# Side-chain swaps in a nanobody against a YCII-related protein

The target is a YCII-related domain-containing protein from Alphaproteobacteria.

Target sequence: MIIATLTYKVSTEDLDHHIDAHREWLTAGIESGHLLAAGRKVPRTGGMLLVRGELDEVKAWAATDPFAVRGLADYDFTEVAVTLTADGLAGLK

Starting nanobody, numbered sequentially rather than by an antibody scheme: QLQLVESGGGLVQAGGSMRLSCAASGSISGYIMGWHRQAPGKQRELVAAILDDEAGVDDSVKGRFTISRDNTKNTVYLQMNSLKVEDTAVYYCARLGPYGGRLIAYWGQGTQVTVSS

Backbone model:
């Protein structure tokens, strides 16, 4: 399990010019099964992705995010071995 | 069984240019293609990745390296300009795609790039 965290480098106005491309990229990740969840930070200073894969593979995928390609956000990655889950969330393991 | 074969590596002077090629035995269309490198004593690190028309590079090579692809030839390229001694490494091609709900990679055997001062 990889936790990928985005930190925005531009105003949300500038970011939103590219939001449709970013959302298409996210949707493709969900449809392929490697992206489990995506969310925005509160306040809206970035985002968070839960991704299945090895660290190097997830970094390569994240490098193709339109936000990363256009220099609008920086990624950080944390590898997590999920050892405990609530009922119905065993797929996070 | 997918095979990835890197070529184009070798010795180059600092400030020079080099183009790496990676020929795939199968389709690369719709897959994330990547270049990674491993210097002696270091961990393998991402250099560049491409999905469709979206290409990203690591900050350490931004403005100097460009990834591109030719889906009709099942080939991905890494154009390396303004080479520095610290770019010396074995360069690996990878095809990444989902399998069993995970991203997995198929790796090439690598090509050596050596940048002399």
């Amino acid at each position: 399990m990889i936790i990928a965290t985005l930190t925005y480098k531009v105003s949300t106005e500038d970011l939103d010019h590219h939001i449709d491309a970013h959302r298409e990229w996210l949707t493709a990740g969900i449809e392929s099964g490697h992206l489990l969840a995506a969310g925005r930070k509160v306040p809206r200073t970035g985002g968070m992705l839960l991704v299945r894969g090895e660290l190097d593979e997830v970094k390569a995928w994240a490098a193709t995010d339109p936000f990363a390609v256009r220099g609008l956000a920086d990624y950080d990655f944390t590898e997590v071995a999920v050892t405990l889950t609530a009922d119905g969330l065993a797929g996070l393991k | 069984q997918l095979q990835l074969v890197e070529s184009g590596g070798g010795l180059v002077q600092a400030g020079g240019s080099m183009r790496l090629s990676c020929a795939a035995s199968g389709s690369i269309s719709g897959y994330i293609m990547g270049w990674h490198r491993q210097a002696p004593g270091k961990q393998r690190e991402l250099v560049a990745a491409i999905l469709d028309d979206e290409a990203g590079v690591d900050d350490s090579v931004k403005g100097r390296f460009t990834i591109s692809r030719d889906n009709t030839k099942n080939t991905v390229y890494l154009q390396m300009n303004s080479l520095k001694v610290e770019d010396t490494a074995v360069y690996y091609c990878a095809r990444l795609g989902p399998y069993g709900g995970r991203l997995i990679a198929y790796w090439g055997q690598g090509t050596q790039v050596t940048v002399s001062s």

However plausible they seem, the structures and binding effects described here are computed, not measured.

## 1. Ala49Asp

The CDR2 swap Ala49Asp makes predicted binding far weaker. In the starting design, the binder's Ala49 rests against Ala60 on a target helix, whereas the mutant cannot be placed reliably on the target. A close meeting of two methyl groups probably leaves neither room nor water for a charged carboxylate. The starting design remains the running best.

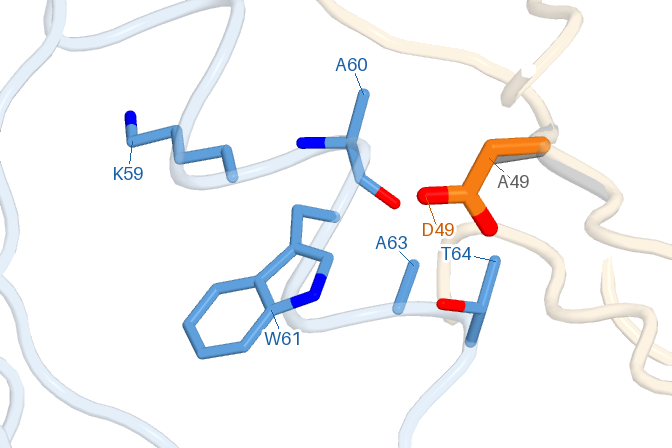
Ala49Asp laid onto the earlier design's pose, with the old side chain in gray, the new one in orange and target residues, including Ala60, Trp61 and Thr64, in blue. These views use one predicted model apiece and draw its polar contacts as dashes; the text follows the consensus of the predictions, so the two can differ.

## 2. Ile50Tyr/Leu51His

With Ile50Tyr/Leu51His, also in CDR2, predicted binding is essentially unchanged. Binder position 50 only grazes the target's Thr64 with either side chain, and histidine at 51 lies against that threonine as leucine did. Threonine has both a methyl and a hydroxyl group, which may explain why it accepts either neighbour. Neither swap is kept.

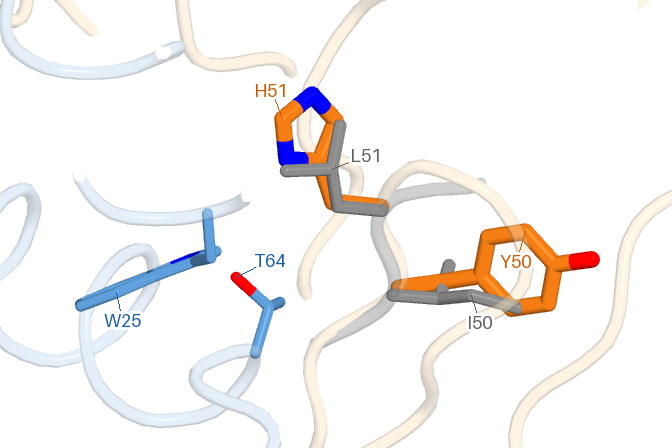
Ile50Tyr/Leu51His beside the target's Trp25 and Thr64.

## 3. Pro98Ser

Predicted binding becomes far stronger with Pro98Ser in CDR3. Serine preserves the proline's contact with the target's Ser32 and adds a hydrogen bond to the target's His34, in the adjoining loop. Proline has neither a hydroxyl nor a backbone NH to offer these polar residues, so the new bond is a likely source of the gain, apparently outweighing a lost contact between binder Leu96 and target Ala60. This mutant becomes the running best.

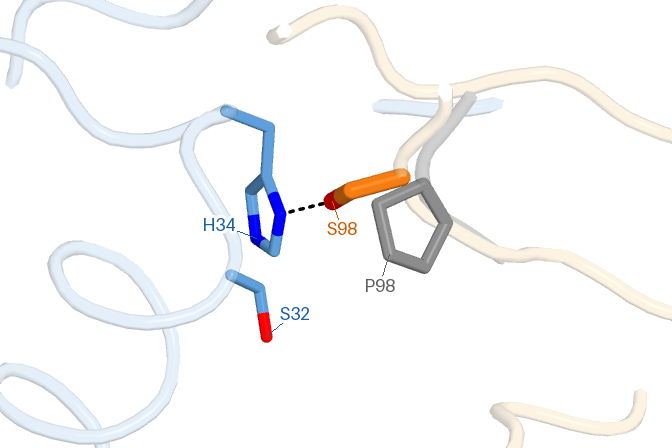
Pro98Ser with Ser32 and His34 of the target.

## 4. Gly101Asp/Leu103Tyr

The CDR3 mutant Gly101Asp/Leu103Tyr has much weaker predicted binding and is set aside. In the running best, the binder's Leu103 nestles among the target's His34, Glu57, Val58 and Trp61, and its backbone hydrogen-bonds to that of target Arg52. The binder's Gly101 just brushes target Gly33, His34 and Arg52.

The mutant yields no dependable model of the complex. Tyrosine may be too large for the leucine's niche, and aspartate may crowd the target loop, but their effects cannot be separated here.

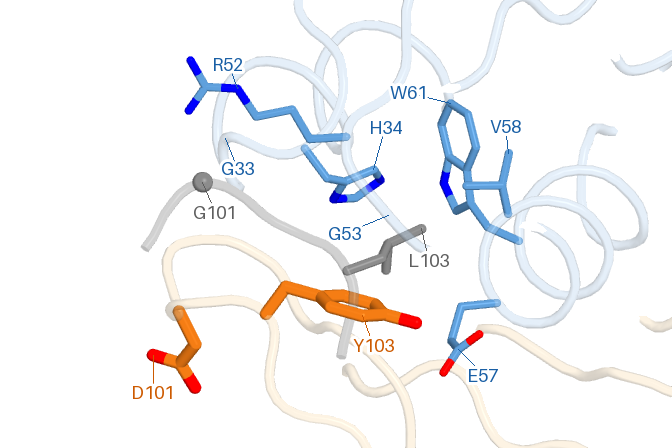
Gly101Asp/Leu103Tyr superimposed on the earlier design's pose, near target His34, Arg52, Glu57, Val58 and Trp61.

## 5. Ile32Pro/Leu96Gly

Ile32Pro/Leu96Gly, spanning CDR1 and CDR3, leaves predicted binding far weaker. Beforehand, binder Ile32 lies against target Trp61 and binder Leu96 against target Glu57; afterwards, the binding orientation is uncertain. Glycine removes the leucine's packing surface and proline could distort the backbone, so either swap might undermine the fit to this helix. Both are dropped.

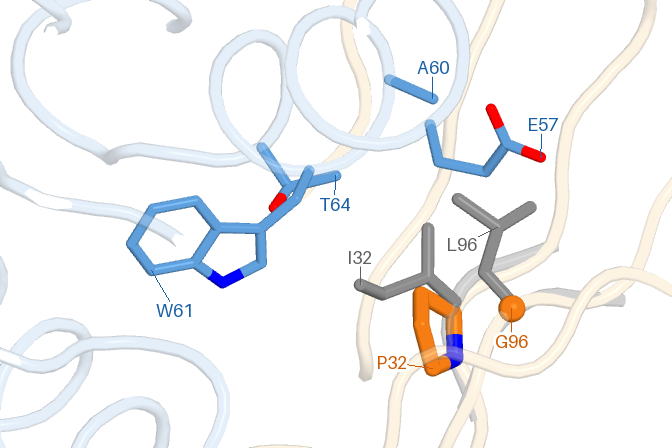
Ile32Pro/Leu96Gly laid onto the earlier design's pose, with target Glu57, Ala60, Trp61 and Thr64.

## 6. Ile28Val

Ile28Val in CDR1 makes no appreciable difference to predicted binding. Neither residue keeps a steady contact with the target, so trimming one carbon presumably goes unnoticed at the interface. The running best retains isoleucine.

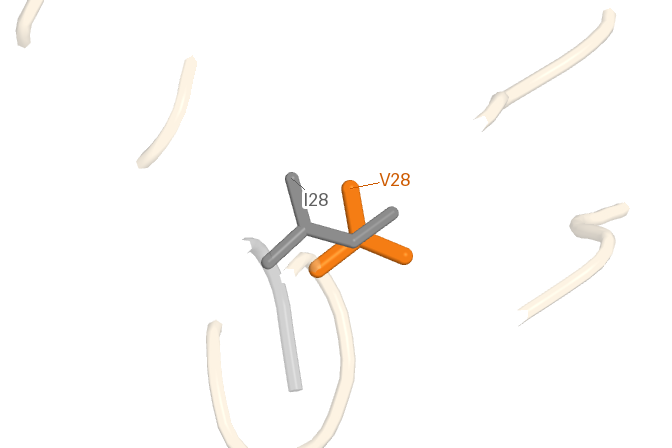
Ile28Val, with no target residue near enough to be drawn.

## 7. Ile50Val

Predicted binding holds level with the CDR2 swap Ile50Val, which is not carried forward. Valine skims the target's Thr64 just as isoleucine and tyrosine do, suggesting that side-chain size matters little here. A salt bridge appears elsewhere, between the binder's framework Arg44 and the target's Asp56, without any evident benefit.

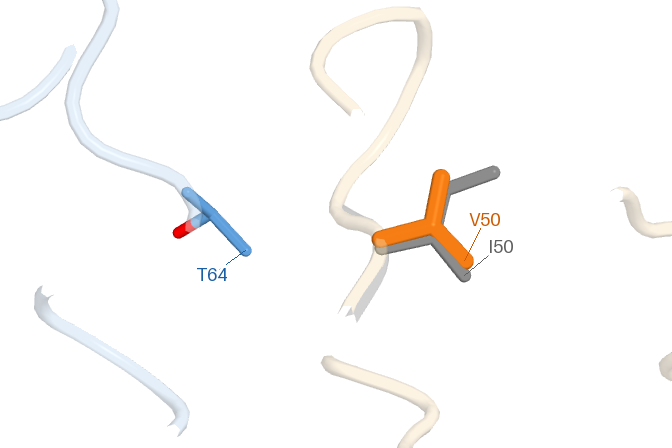
Ile50Val next to the target's Thr64.

## 8. Ala55Gly/Ser98Pro

Ala55Gly/Ser98Pro, which pairs a CDR2 swap with a return to the original CDR3 proline, gives far weaker predicted binding. Binder position 55 has only a glancing contact with target Val69 before and after. Proline at 98 still meets target Ser32 but loses the hydrogen bond to target His34.

Elsewhere, binder Leu96 regains target Ala60, binder Glu54 leaves target Pro66, and binder Lys62 approaches the like-charged target Lys9. Given the effect of Pro98Ser alone, its reversal is the likeliest cause, although Ala55Gly may contribute. The running best keeps Ala55 and Ser98.

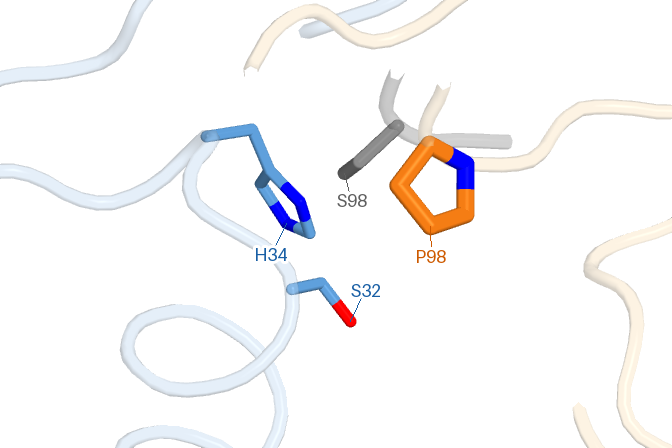
Ser98Pro beside target Ser32 and His34.

## 9. Ile32Val/Glu54Tyr

For Ile32Val/Glu54Tyr, in CDR1 and CDR2, predicted binding is stronger. Valine maintains the isoleucine's contact with the target's Trp61. At binder position 54, glutamate lay against target Pro66 and formed a salt bridge with target Arg70; tyrosine gives up that bridge and covers both Pro66 and Val69 of the target.

An aromatic ring on this nonpolar patch could be worth more than a charge pair that competes with water, but neither swap is tested alone. Both enter the new running best.

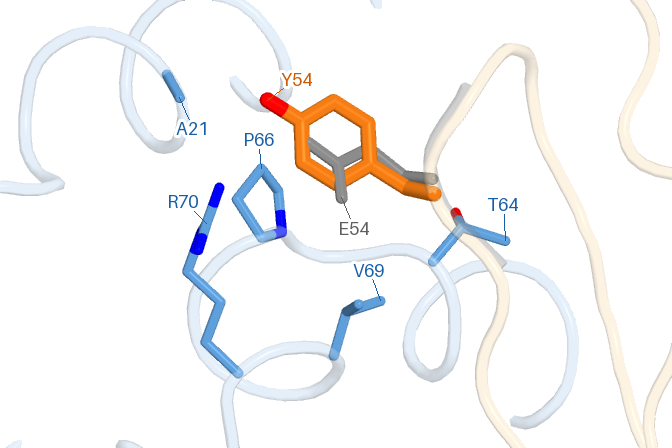
Glu54Tyr among target residues including Pro66, Val69 and Arg70.

## 10. Ala105Gly

Ala105Gly in CDR3 brings stronger predicted binding. Where alanine rested against the target's Glu57, glycine hydrogen-bonds to it through the backbone. The binder's framework also gains contacts: His36 bonds to the backbone of target Asp56, while Trp107 settles against Asp56 and hydrogen-bonds to Glu57. Removing the methyl group seems to let this acidic end of the target helix reach the binder's hydrogen-bond donors. The mutant takes over as the running best.

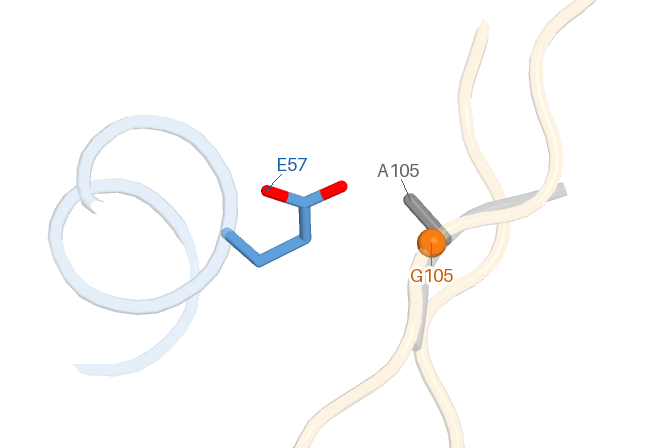
Ala105Gly with the target's Glu57.

## 11. Ile104Val

The CDR3 swap Ile104Val leaves predicted binding about the same. Although it falls between two closely engaged binder residues, position 104 makes only marginal contact with target Glu57 in either form, so the lost carbon probably contributes little. The swap is not adopted.

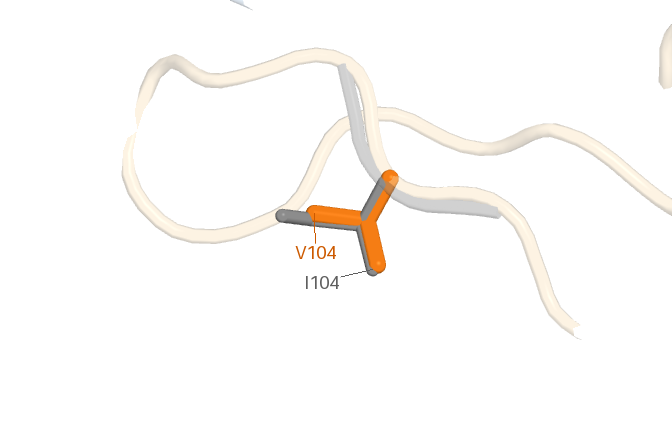
Ile104Val, shown without target residues because none is close enough to draw.

## 12. Gly101Gln

Predicted binding is far weaker with Gly101Gln in CDR3. The glycine lightly touches target Gly33, His34 and Arg52. Glutamine gains a backbone hydrogen bond to Arg52, but the bond between binder Ser98 and target His34 disappears. One inference is that the loop needs glycine's small size or backbone freedom to sit well, which would also fit the mutant containing Gly101Asp. Glycine stays.

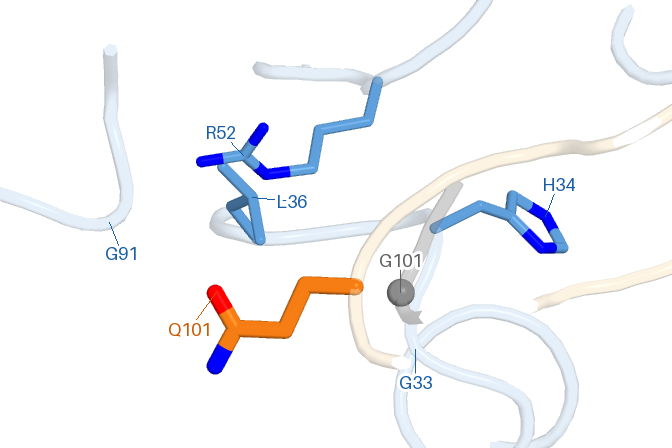
Gly101Gln with target residues including Gly33, His34 and Arg52.

## 13. Gly97Asp

Gly97Asp, also in CDR3, has little effect on predicted binding. Neither glycine nor aspartate engages the target consistently, and the added charge can presumably remain in water. Not every glycine in this loop is sensitive, then. The running best is unchanged.

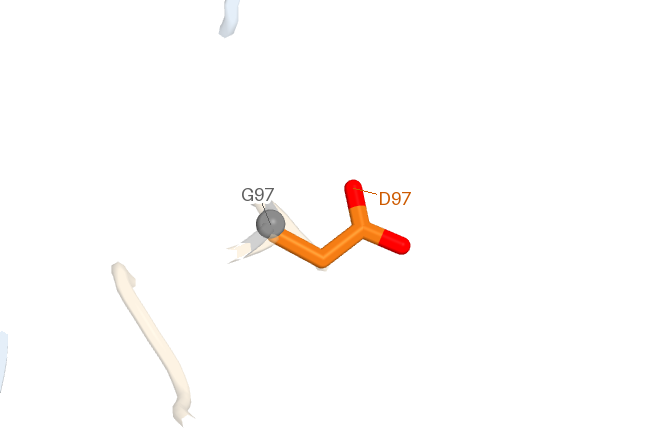
Gly97Asp, with no target residue within drawing range.

## 14. Leu96Phe

The CDR3 mutant Leu96Phe shows weaker predicted binding and is not kept. In the running best, binder Leu96 now touches target Glu57, Ala60 and Trp61; phenylalanine loses the contact with Trp61. Binder Val32 picks up target Ala60, but binder His36 loses its packing and hydrogen bond with target Asp56, and binder Trp107 no longer bonds to target Glu57. The larger, rigid ring may nudge the helix away from the framework.

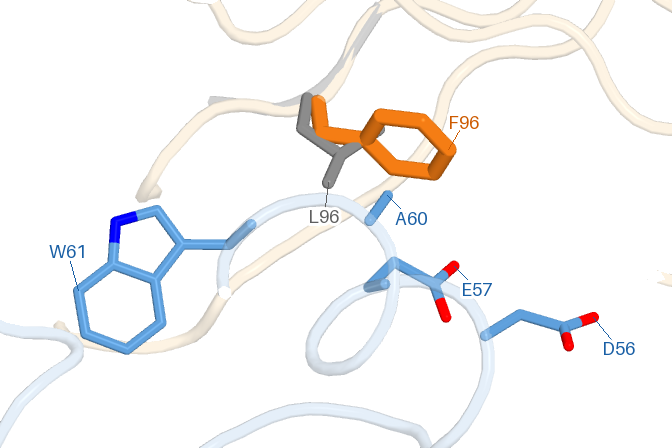
Leu96Phe with target Asp56, Glu57, Ala60 and Trp61.

## 15. Tyr54Phe/Gly101Asn

With Tyr54Phe/Gly101Asn, in CDR2 and CDR3, predicted binding is much weaker. The ring at binder position 54 stays on target Pro66 but exchanges Val69 for the target's Glu24, Trp25 and Thr64. Asparagine at 101, like glutamine, replaces glycine's light contacts with a backbone hydrogen bond to target Arg52.

Other changes suggest that the whole binder shifts: its Leu51 moves from target Thr64 to Ala28, its Val32 reaches target His34, and its His36 parts from target Asp56. The Gly101Gln result casts suspicion on asparagine, though a cost from losing the tyrosine hydroxyl cannot be excluded. Neither swap is retained.

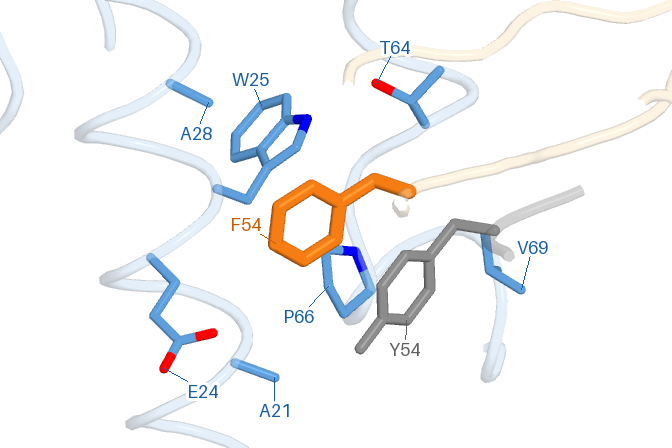
Tyr54Phe amid target residues including Glu24, Trp25, Thr64, Pro66 and Val69.

## 16. Val57Tyr

Val57Tyr in CDR2 leaves predicted binding much as it was. Neither valine nor the larger tyrosine forms a lasting contact with the target, so the added bulk appears to go unused. The swap is not carried forward.

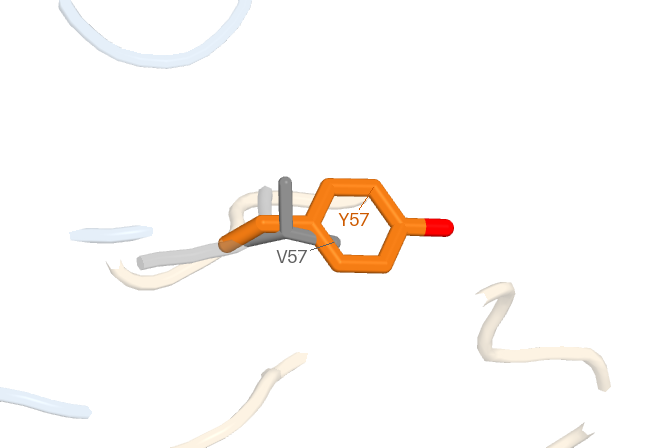
Val57Tyr, with no target residue close enough to appear.

## The final design and what the predictions favor

The best design overall is Ile32Val/Glu54Tyr/Pro98Ser/Ala105Gly. Its interface is modelled with confidence, and its predicted binding is far stronger than that of the starting nanobody.

Final sequence: QLQLVESGGGLVQAGGSMRLSCAASGSISGYVMGWHRQAPGKQRELVAAILDDYAGVDDSVKGRFTISRDNTKNTVYLQMNSLKVEDTAVYYCARLGSYGGRLIGYWGQGTQVTVSS

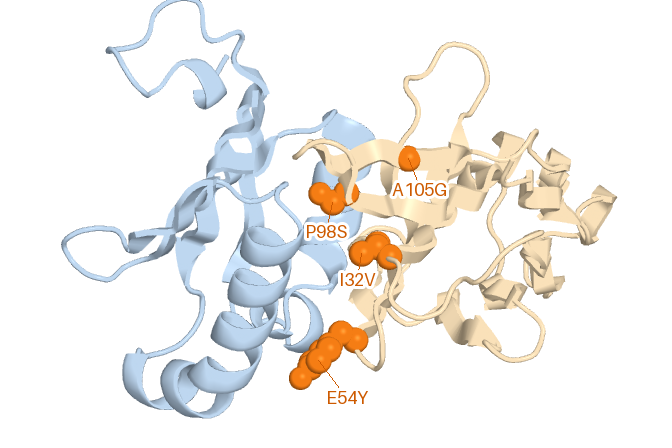
The final complex, with the target in pale blue, the binder in pale orange and the side chains that differ from the start as orange spheres.

The predictions favor compact nonpolar side chains against the target helix that carries Glu57, Ala60 and Trp61. The binder supplies Val32, Leu46, Ala49, Leu96 and Leu103, the last also pairing its backbone with target Arg52. Further along, binder Tyr54 covers target Pro66 and Val69, although its benefit is seen only together with Val32.

Around this core, the models favor small residues that allow hydrogen bonds to form. Binder Ser98 bonds to target Ser32 and His34. Binder Gly105 bonds to target Glu57 and appears to help the framework's His36 and Trp107 engage the acidic end of the helix. The swaps tried at binder positions 28, 50, 51, 57, 97 and 104 make little difference.

The predictions argue against aspartate at binder position 49, phenylalanine at 96, proline at 98 and replacing the glycine at 101. Proline at 32, glycine at 96 and tyrosine at 103 are also suspect, though each appears only in a double mutant.